# Fitting a minibinder to a charged site on a Fibrobacter G domain

The site on this G domain-containing protein from Fibrobacter posed a problem of mixed chemistry. A basic loop lay beside an acidic stretch bearing a phenylalanine, with more charged and hydrophobic groups on nearby helices. Covering such a surface strips water from charges, a cost that new interactions must repay.

Target sequence: MKIILLAGNANVGKTSTMNIVYDRLIREGAILDKGTPPEQSEKRKKDFECVLLYKGQKVAVHSEGDFLNECFEAIERFRESADILVLACRKRMRAKLEERIKKFSMECEIVEKMLSDDEQKALEILQKI

Starting minibinder, 88 residues: QSFAEIRQKISSFQKQLKVLQDKFAEIKAGDGDKEKLASLAKQTQSLKDNVMDVIGSSKDELVYNKENKNGLKELKNGLIDLAADISQ

Folding the sequences together gives this model.
């Protein structure tokens, strides 16, 4: 499994960015396979987890990045069932997550999130899928 | 900082969220005063910022506790919902 890791400080727009990734994948023909899609209200952007079928691949998306144990649980949950995992995390969690990803011999690509770059970083994630 | 201190902060935030929800209901049952709604939106965002600060600034083992984590997630989601309701 390849992991695309969206790393950013609290409140920089990781959840909003992950919602854009979902919306863009659906526009490009992805089909919901499993899980709960994000709410479609722009004002109610909440964390979500789902698996999409996209260009013959299973793309798992886990948007909650504030709890390291949930990030580890998502990696374990999808490790043998998804081709790609798009995962959000806090900057301070990167080293521990990268260590775990390396231990499982998985590929990891980093996207660094800053304030007010939600669209740009969502497109960056899409290019790595 | 301790598990009990985090639980106490969560309980305080839950009480504050309830107060804001009740104020919203009162404004909506009344005249829907736009300035009161704007003030409530600001208070809602301030409470959300405080909740996110606890999540971000606390030691991992203190917020990974199932009760604390669930409380913080419910507060985050409740504040998102209230902010959206105010803006409608």
């Amino acid at each position: 499994m390849k992991i695309i890791l969206l790393a950013g400080n609290a409140n920089v727009g990781k959840t909003s960015t992950m919602n854009i990734v979902y919306d863009r994948l659906i526009r490009e023909g992805a089909i919901l396979d499993k899980g709960t899609p994000p709410e479609q209200s722009e004002k109610r952007k909440k964390d979500f987890e789902c698996v999409l079928l996209y260009k013959g691949q299973k793309v798992a998306v886990h948007s909650e990045g504030d709890f390291l144990n949930e990030c580890f649980e998502a990696i374990e949950r999808f490790r043998e069932s998804a081709d790609i995992l798009v995962l959000a995390c806090r900057k301070r969690m990167r080293a521990k997550l990268e260590e775990r990803i390396k231990k499982f011999s998985m590929e990891c690509e980093i996207v660094e999130k800053m304030l007010s770059d939600d669209e740009q970083k969502a497109l960056e994630i899409l290019q790595k899928i | 900082q301790s598990f009990a201190e985090i639980r106490q902060k969560i309980s305080s935030f839950q009480k504050q969220l309830k107060v804001l929800q009740d104020k919203f209901a009162e404004i909506k049952a009344g005249d829907g005063d736009k300035e009161k709604l704007a003030s409530l939106a600001k208070q809602t965002q301030s409470l959300k910022d405080n909740v996110m600060d606890v999540i971000g600034s606390s030691k991992d083992e203190l917020v990974y506790n199932k009760e604390n984590k669930n409380g913080l997630k419910e507060l985050k989601n409740g504040l998102i919902d209230l902010a959206a309701d105010i803006s409608q």

All structures and effects on binding were computed rather than measured. Each design was built on the current lead, the best design up to that point, and substitutions always refer to the binder.

## Helix 2 and the target's helices

The first design combined K59E/V63Y. Binder K59 had no stable partner, while V63 rested against target F67. The pair was predicted to bind more tightly than the starting design and became the current lead. E59 formed a salt bridge with target R92 and touched M93, while Y63 lay against target L68, N69 and F72. Either the charge pair or the broad aromatic surface could have helped.

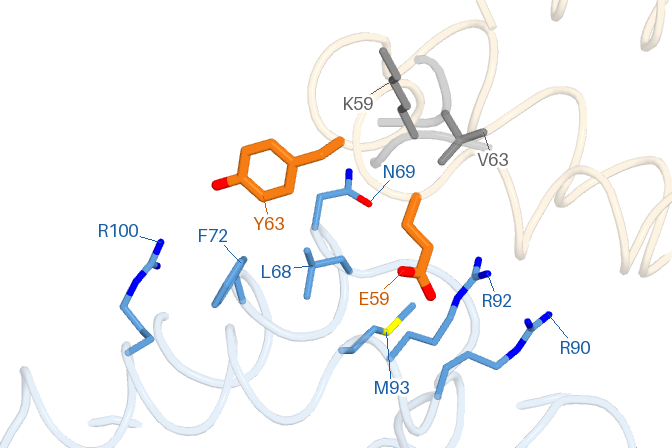
K59E/V63Y near target L68, N69, F72, R92 and M93, with the old binder laid onto the new pose, old side chains gray, new ones orange and target residues blue. These views use one predicted model apiece and draw its polar contacts as dashes; the text counts only contacts that most of the models share.

D49N neutralized an aspartate that grazed target N11. The variant was modelled to be about as good a binder as the current lead and was not kept. N49 made no lasting contact, suggesting that this peripheral charge mattered little.

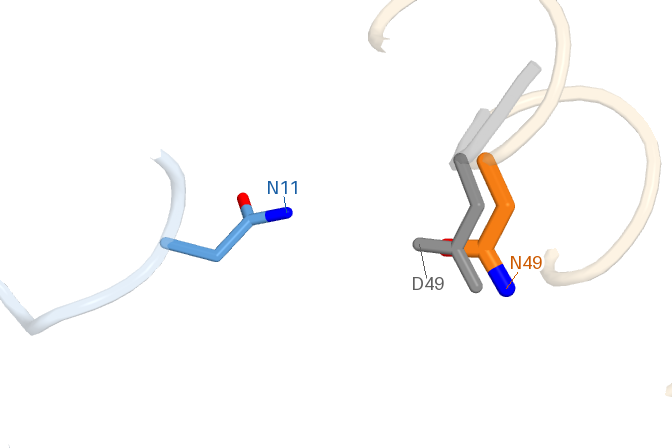
D49N beside target N11.

## Helix 3 and the acidic patch

K73D replaced a lysine that lay against target F67 and formed a salt bridge with target E70. Predicted affinity was severely compromised, and the design was dropped. The variant could not be placed reliably, so its contacts were unknown. A short acidic side chain would probably lose the packing and repel E70.

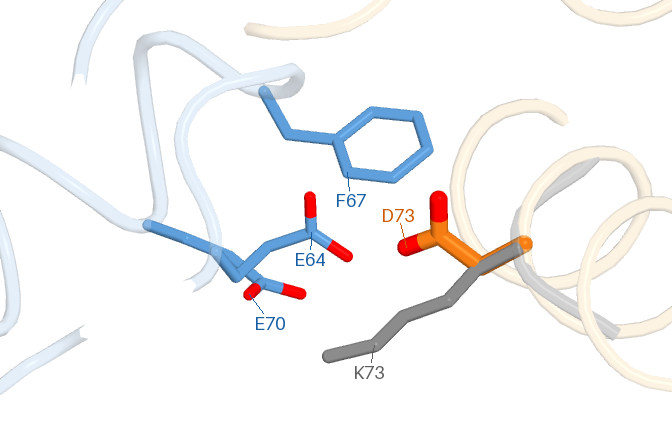
K73D laid onto the earlier pose, with target E64, F67 and E70.

K73E/K76E reversed the same charge along with that of K76, which paired with target D47, E64 and D66. This variant was expected to associate far less readily than the current lead and was also dropped. Again no reliable pose emerged. Two acids facing an acidic patch were a likely cause, although the share due to K76E could not be separated.

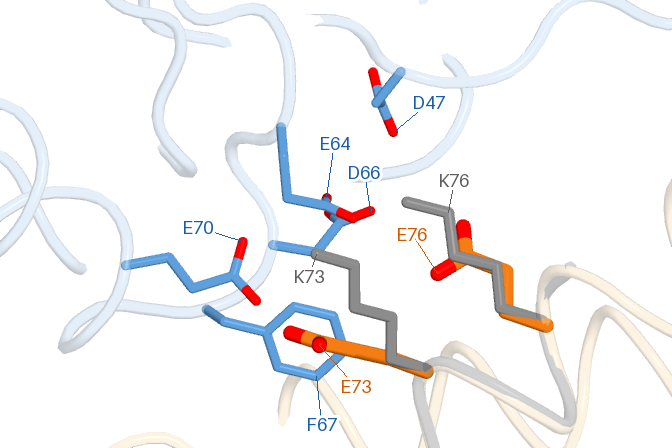
K73E/K76E laid onto the earlier pose, with target D47, E64, D66, F67 and E70.

## Along the face of helix 2

M52A shortened a methionine that touched target D66. Once it was introduced, the predicted interaction persisted essentially unaltered, and the current lead stayed. A52 had no stable partner, so the methionine's contact appeared dispensable.

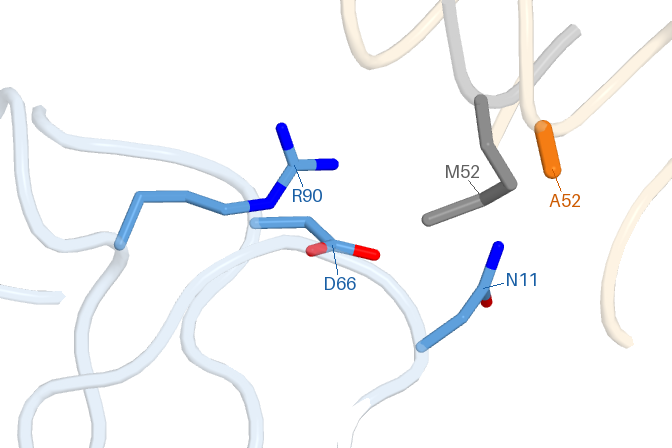
M52A near target N11, D66 and R90.

D49V put a hydrophobic side chain where aspartate brushed target N11. Its computed binding was practically indistinguishable from that of the current lead, and it was set aside. Like asparagine, valine made no lasting contact, consistent with a tolerant position at the rim.

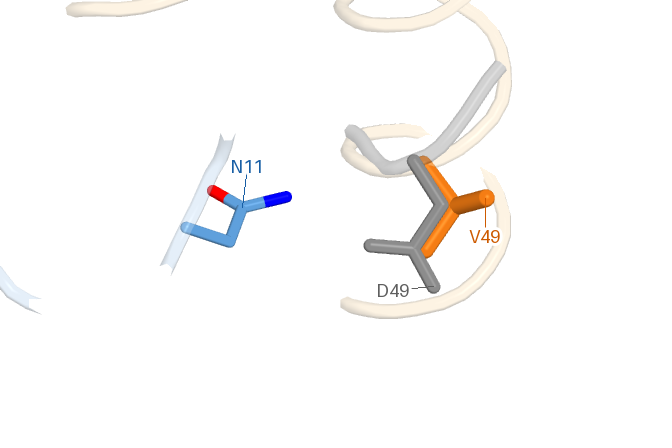
D49V beside target N11.

Y63A removed the ring that covered target L68, N69 and F72. The variant was predicted to be a worse binder, so tyrosine stayed. A63 reached only N69, and binder D60 lost a salt bridge with target K96. The ring's coverage of leucine and phenylalanine had probably been useful.

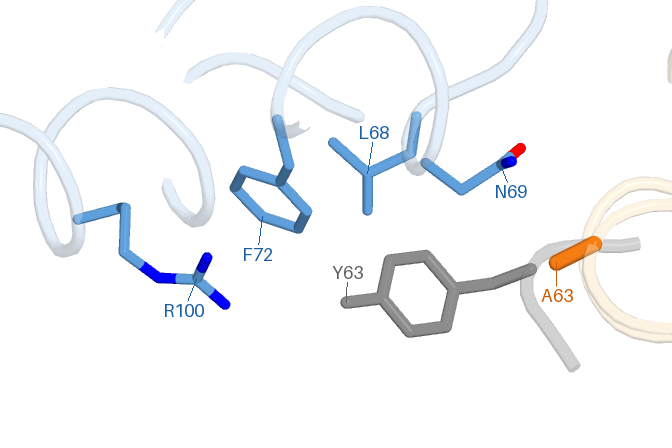
Y63A facing target L68, N69 and F72.

E59S removed the glutamate that paired with target R92 and touched M93. Predicted affinity was about the same, and E59 was retained. Serine only skimmed target L68, R92 and M93. Together with Y63A, this suggested that tyrosine had supplied more of the first design's gain, perhaps because an exposed salt bridge competes with water.

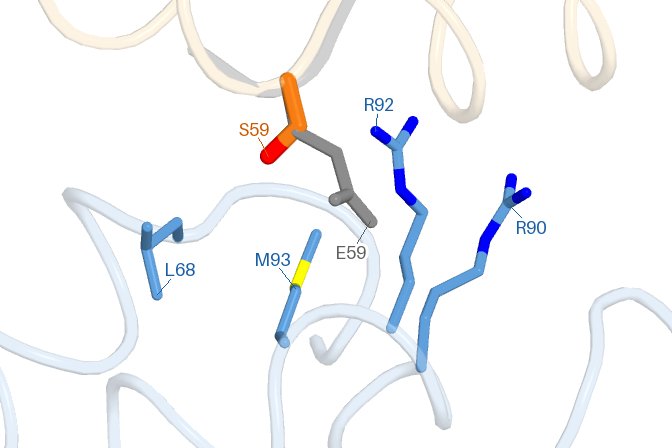
E59S near target L68, R92 and M93.

## Around target F67 and the rim

K69I replaced a lysine that touched target F67 and N69 and paired with E70. The variant was expected to associate more readily and became the current lead. I69 kept the F67 contact without the salt bridge, while hydrogen bonds appeared from the backbone of binder Y63 to target N69 and from binder S87 to target K43. A hydrophobic neighbor plausibly suited the phenylalanine better than a charged one.

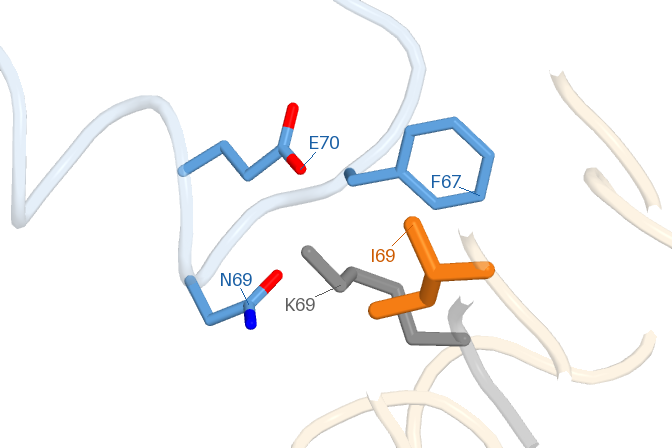
K69I beside target F67, N69 and E70.

D49N was then tried in this new background, where D49 still grazed target N11. With it in place, the modelled interaction remained about as strong, and the current lead stood. N49 again found no stable partner, reinforcing the impression that the charge was optional.

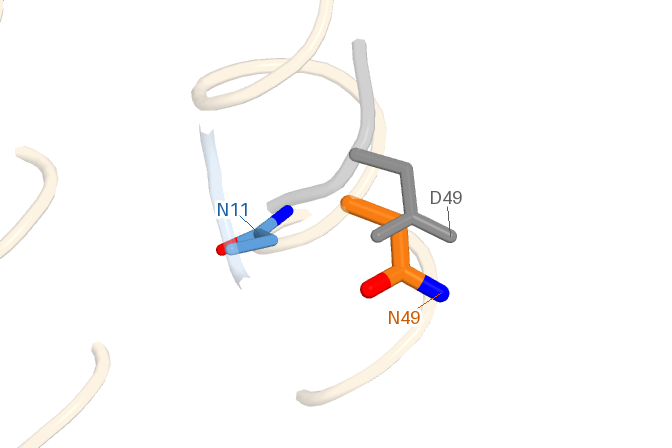
D49N with target N11.

V51M lengthened a residue with no consistent target contact. The design was predicted to bind more tightly and became the current lead. M51 made no consistent contact either, but binder D49 gained a hydrogen bond to target N11, the backbone of binder M52 gained one to target R90, and binder E59 paired with target K96. Some packing against target N11 and M93 was lost. A small shift of helix 2 was possible, but no direct contact explained the gain.

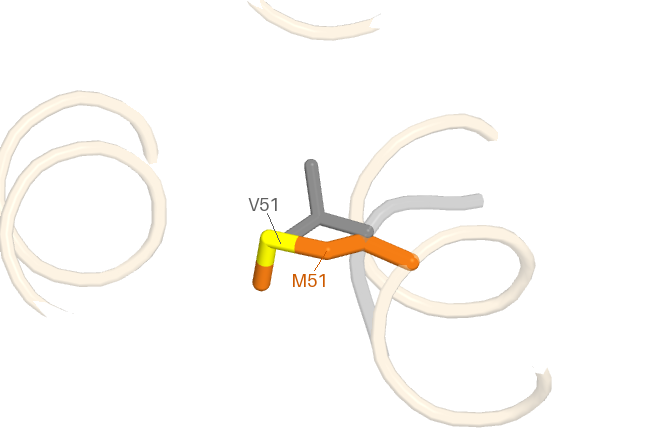
V51M, with no target residue close enough to be drawn.

## The basic loop and the center of the site

D81Y replaced an aspartate that formed salt bridges with target R44 and K46, plus a backbone hydrogen bond to R44. The variant was modelled as a far worse binder and was discarded. Y81 lay against both residues and hydrogen-bonded to K46, but the salt bridges were gone, and binder N77 and I80 lost touch with K46. Aromatic packing apparently could not replace a negative charge shared between two basic groups.

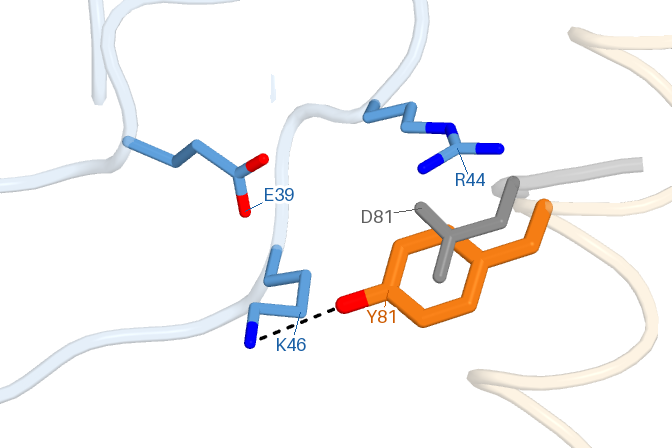
D81Y near target E39, R44 and K46.

I55V trimmed one carbon from a side chain resting on target D66 and F67. Predicted affinity fell sharply, so isoleucine stayed. V55 touched the same residues, leaving the size of the loss unexplained by contacts alone. A looser fit at the center was one possibility.

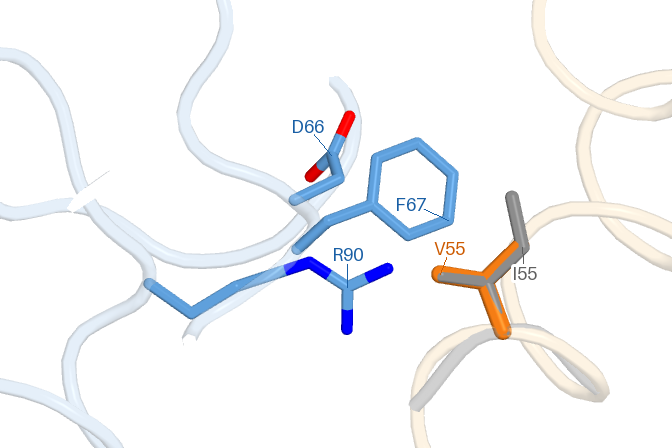
I55V near target D66, F67 and R90.

## Along the length of helix 3

K66M removed the charge from a lysine paired with target E73. The variant was expected to associate less readily than the current lead and was not kept. M66 only brushed target N69 and E70, while binder L62 lost contact with target F67 and binder Y63 lost a hydrogen bond to target N69. Unlike at position 69, the hydrophobic replacement seemed to find no packing to offset the lost salt bridge.

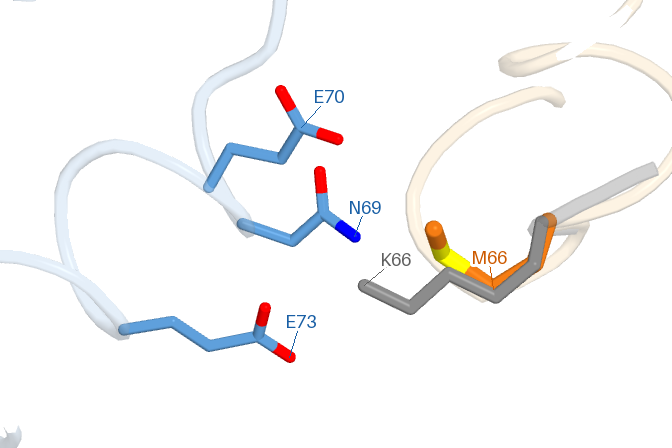
K66M near target N69, E70 and E73.

A84L enlarged an alanine that sat against target K43 and R44. Once leucine was introduced, the predicted interaction weakened greatly, and alanine was retained. L84 touched the same pair, but the backbone hydrogen bond from binder D81 to target R44 disappeared, as did more distant contacts made by binder Y63 and K73. The added bulk may have kept the helix from seating closely.

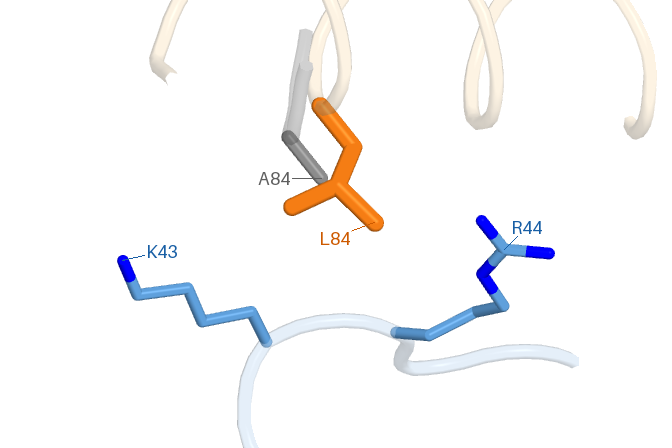
A84L against target K43 and R44.

K76S/I80E changed both the lysine paired with target D47, E64 and D66 and an isoleucine lying against target R44 and K46. The design was predicted to bind far more loosely and was dropped. S76 had no stable partner, and E80 touched R44 without forming a salt bridge. Leaving the acidic cluster unpaired and putting a charge at a packing position could each have been costly, but neither was tested alone.

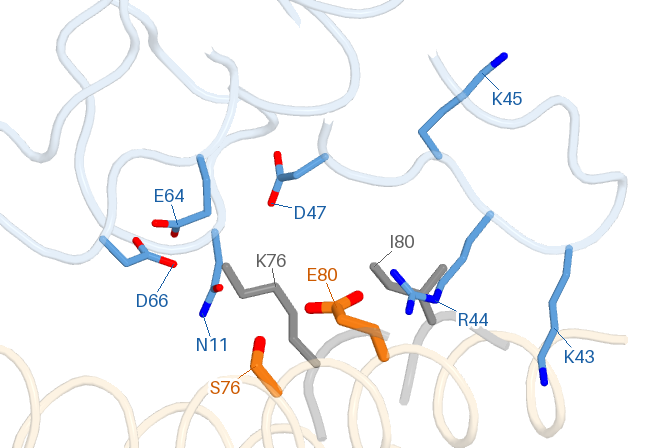
K76S/I80E near target R44, D47, E64 and D66.

## The whole interface

The best design carried V51M/K59E/V63Y/K69I. It was predicted to bind far better than the starting design, and its interface was modelled with confidence.

Final sequence: QSFAEIRQKISSFQKQLKVLQDKFAEIKAGDGDKEKLASLAKQTQSLKDNMMDVIGSSEDELYYNKENINGLKELKNGLIDLAADISQ

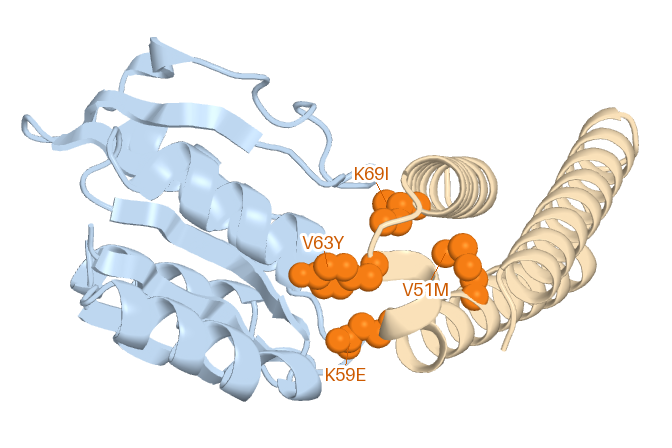
The final complex, with the target pale blue, the binder pale orange and side chains that differ from the start as orange spheres.

The predictions favored a hydrophobic center, with isoleucines at binder positions 55 and 69 against target F67 and a large aromatic residue at 63 over target L68 and F72. Around it they favored complementary charges: binder K66, K73 and probably K76 facing the target's acids, and binder D81 facing target R44 and K46. Position 84 did better small, and methionine at 51 seemed to help indirectly, while positions 49, 52 and 59 tolerated the replacements tried. They argued against placing acids opposite the acidic patch, removing the charge at 66 or 81, shrinking 55 or 63, and crowding the basic loop.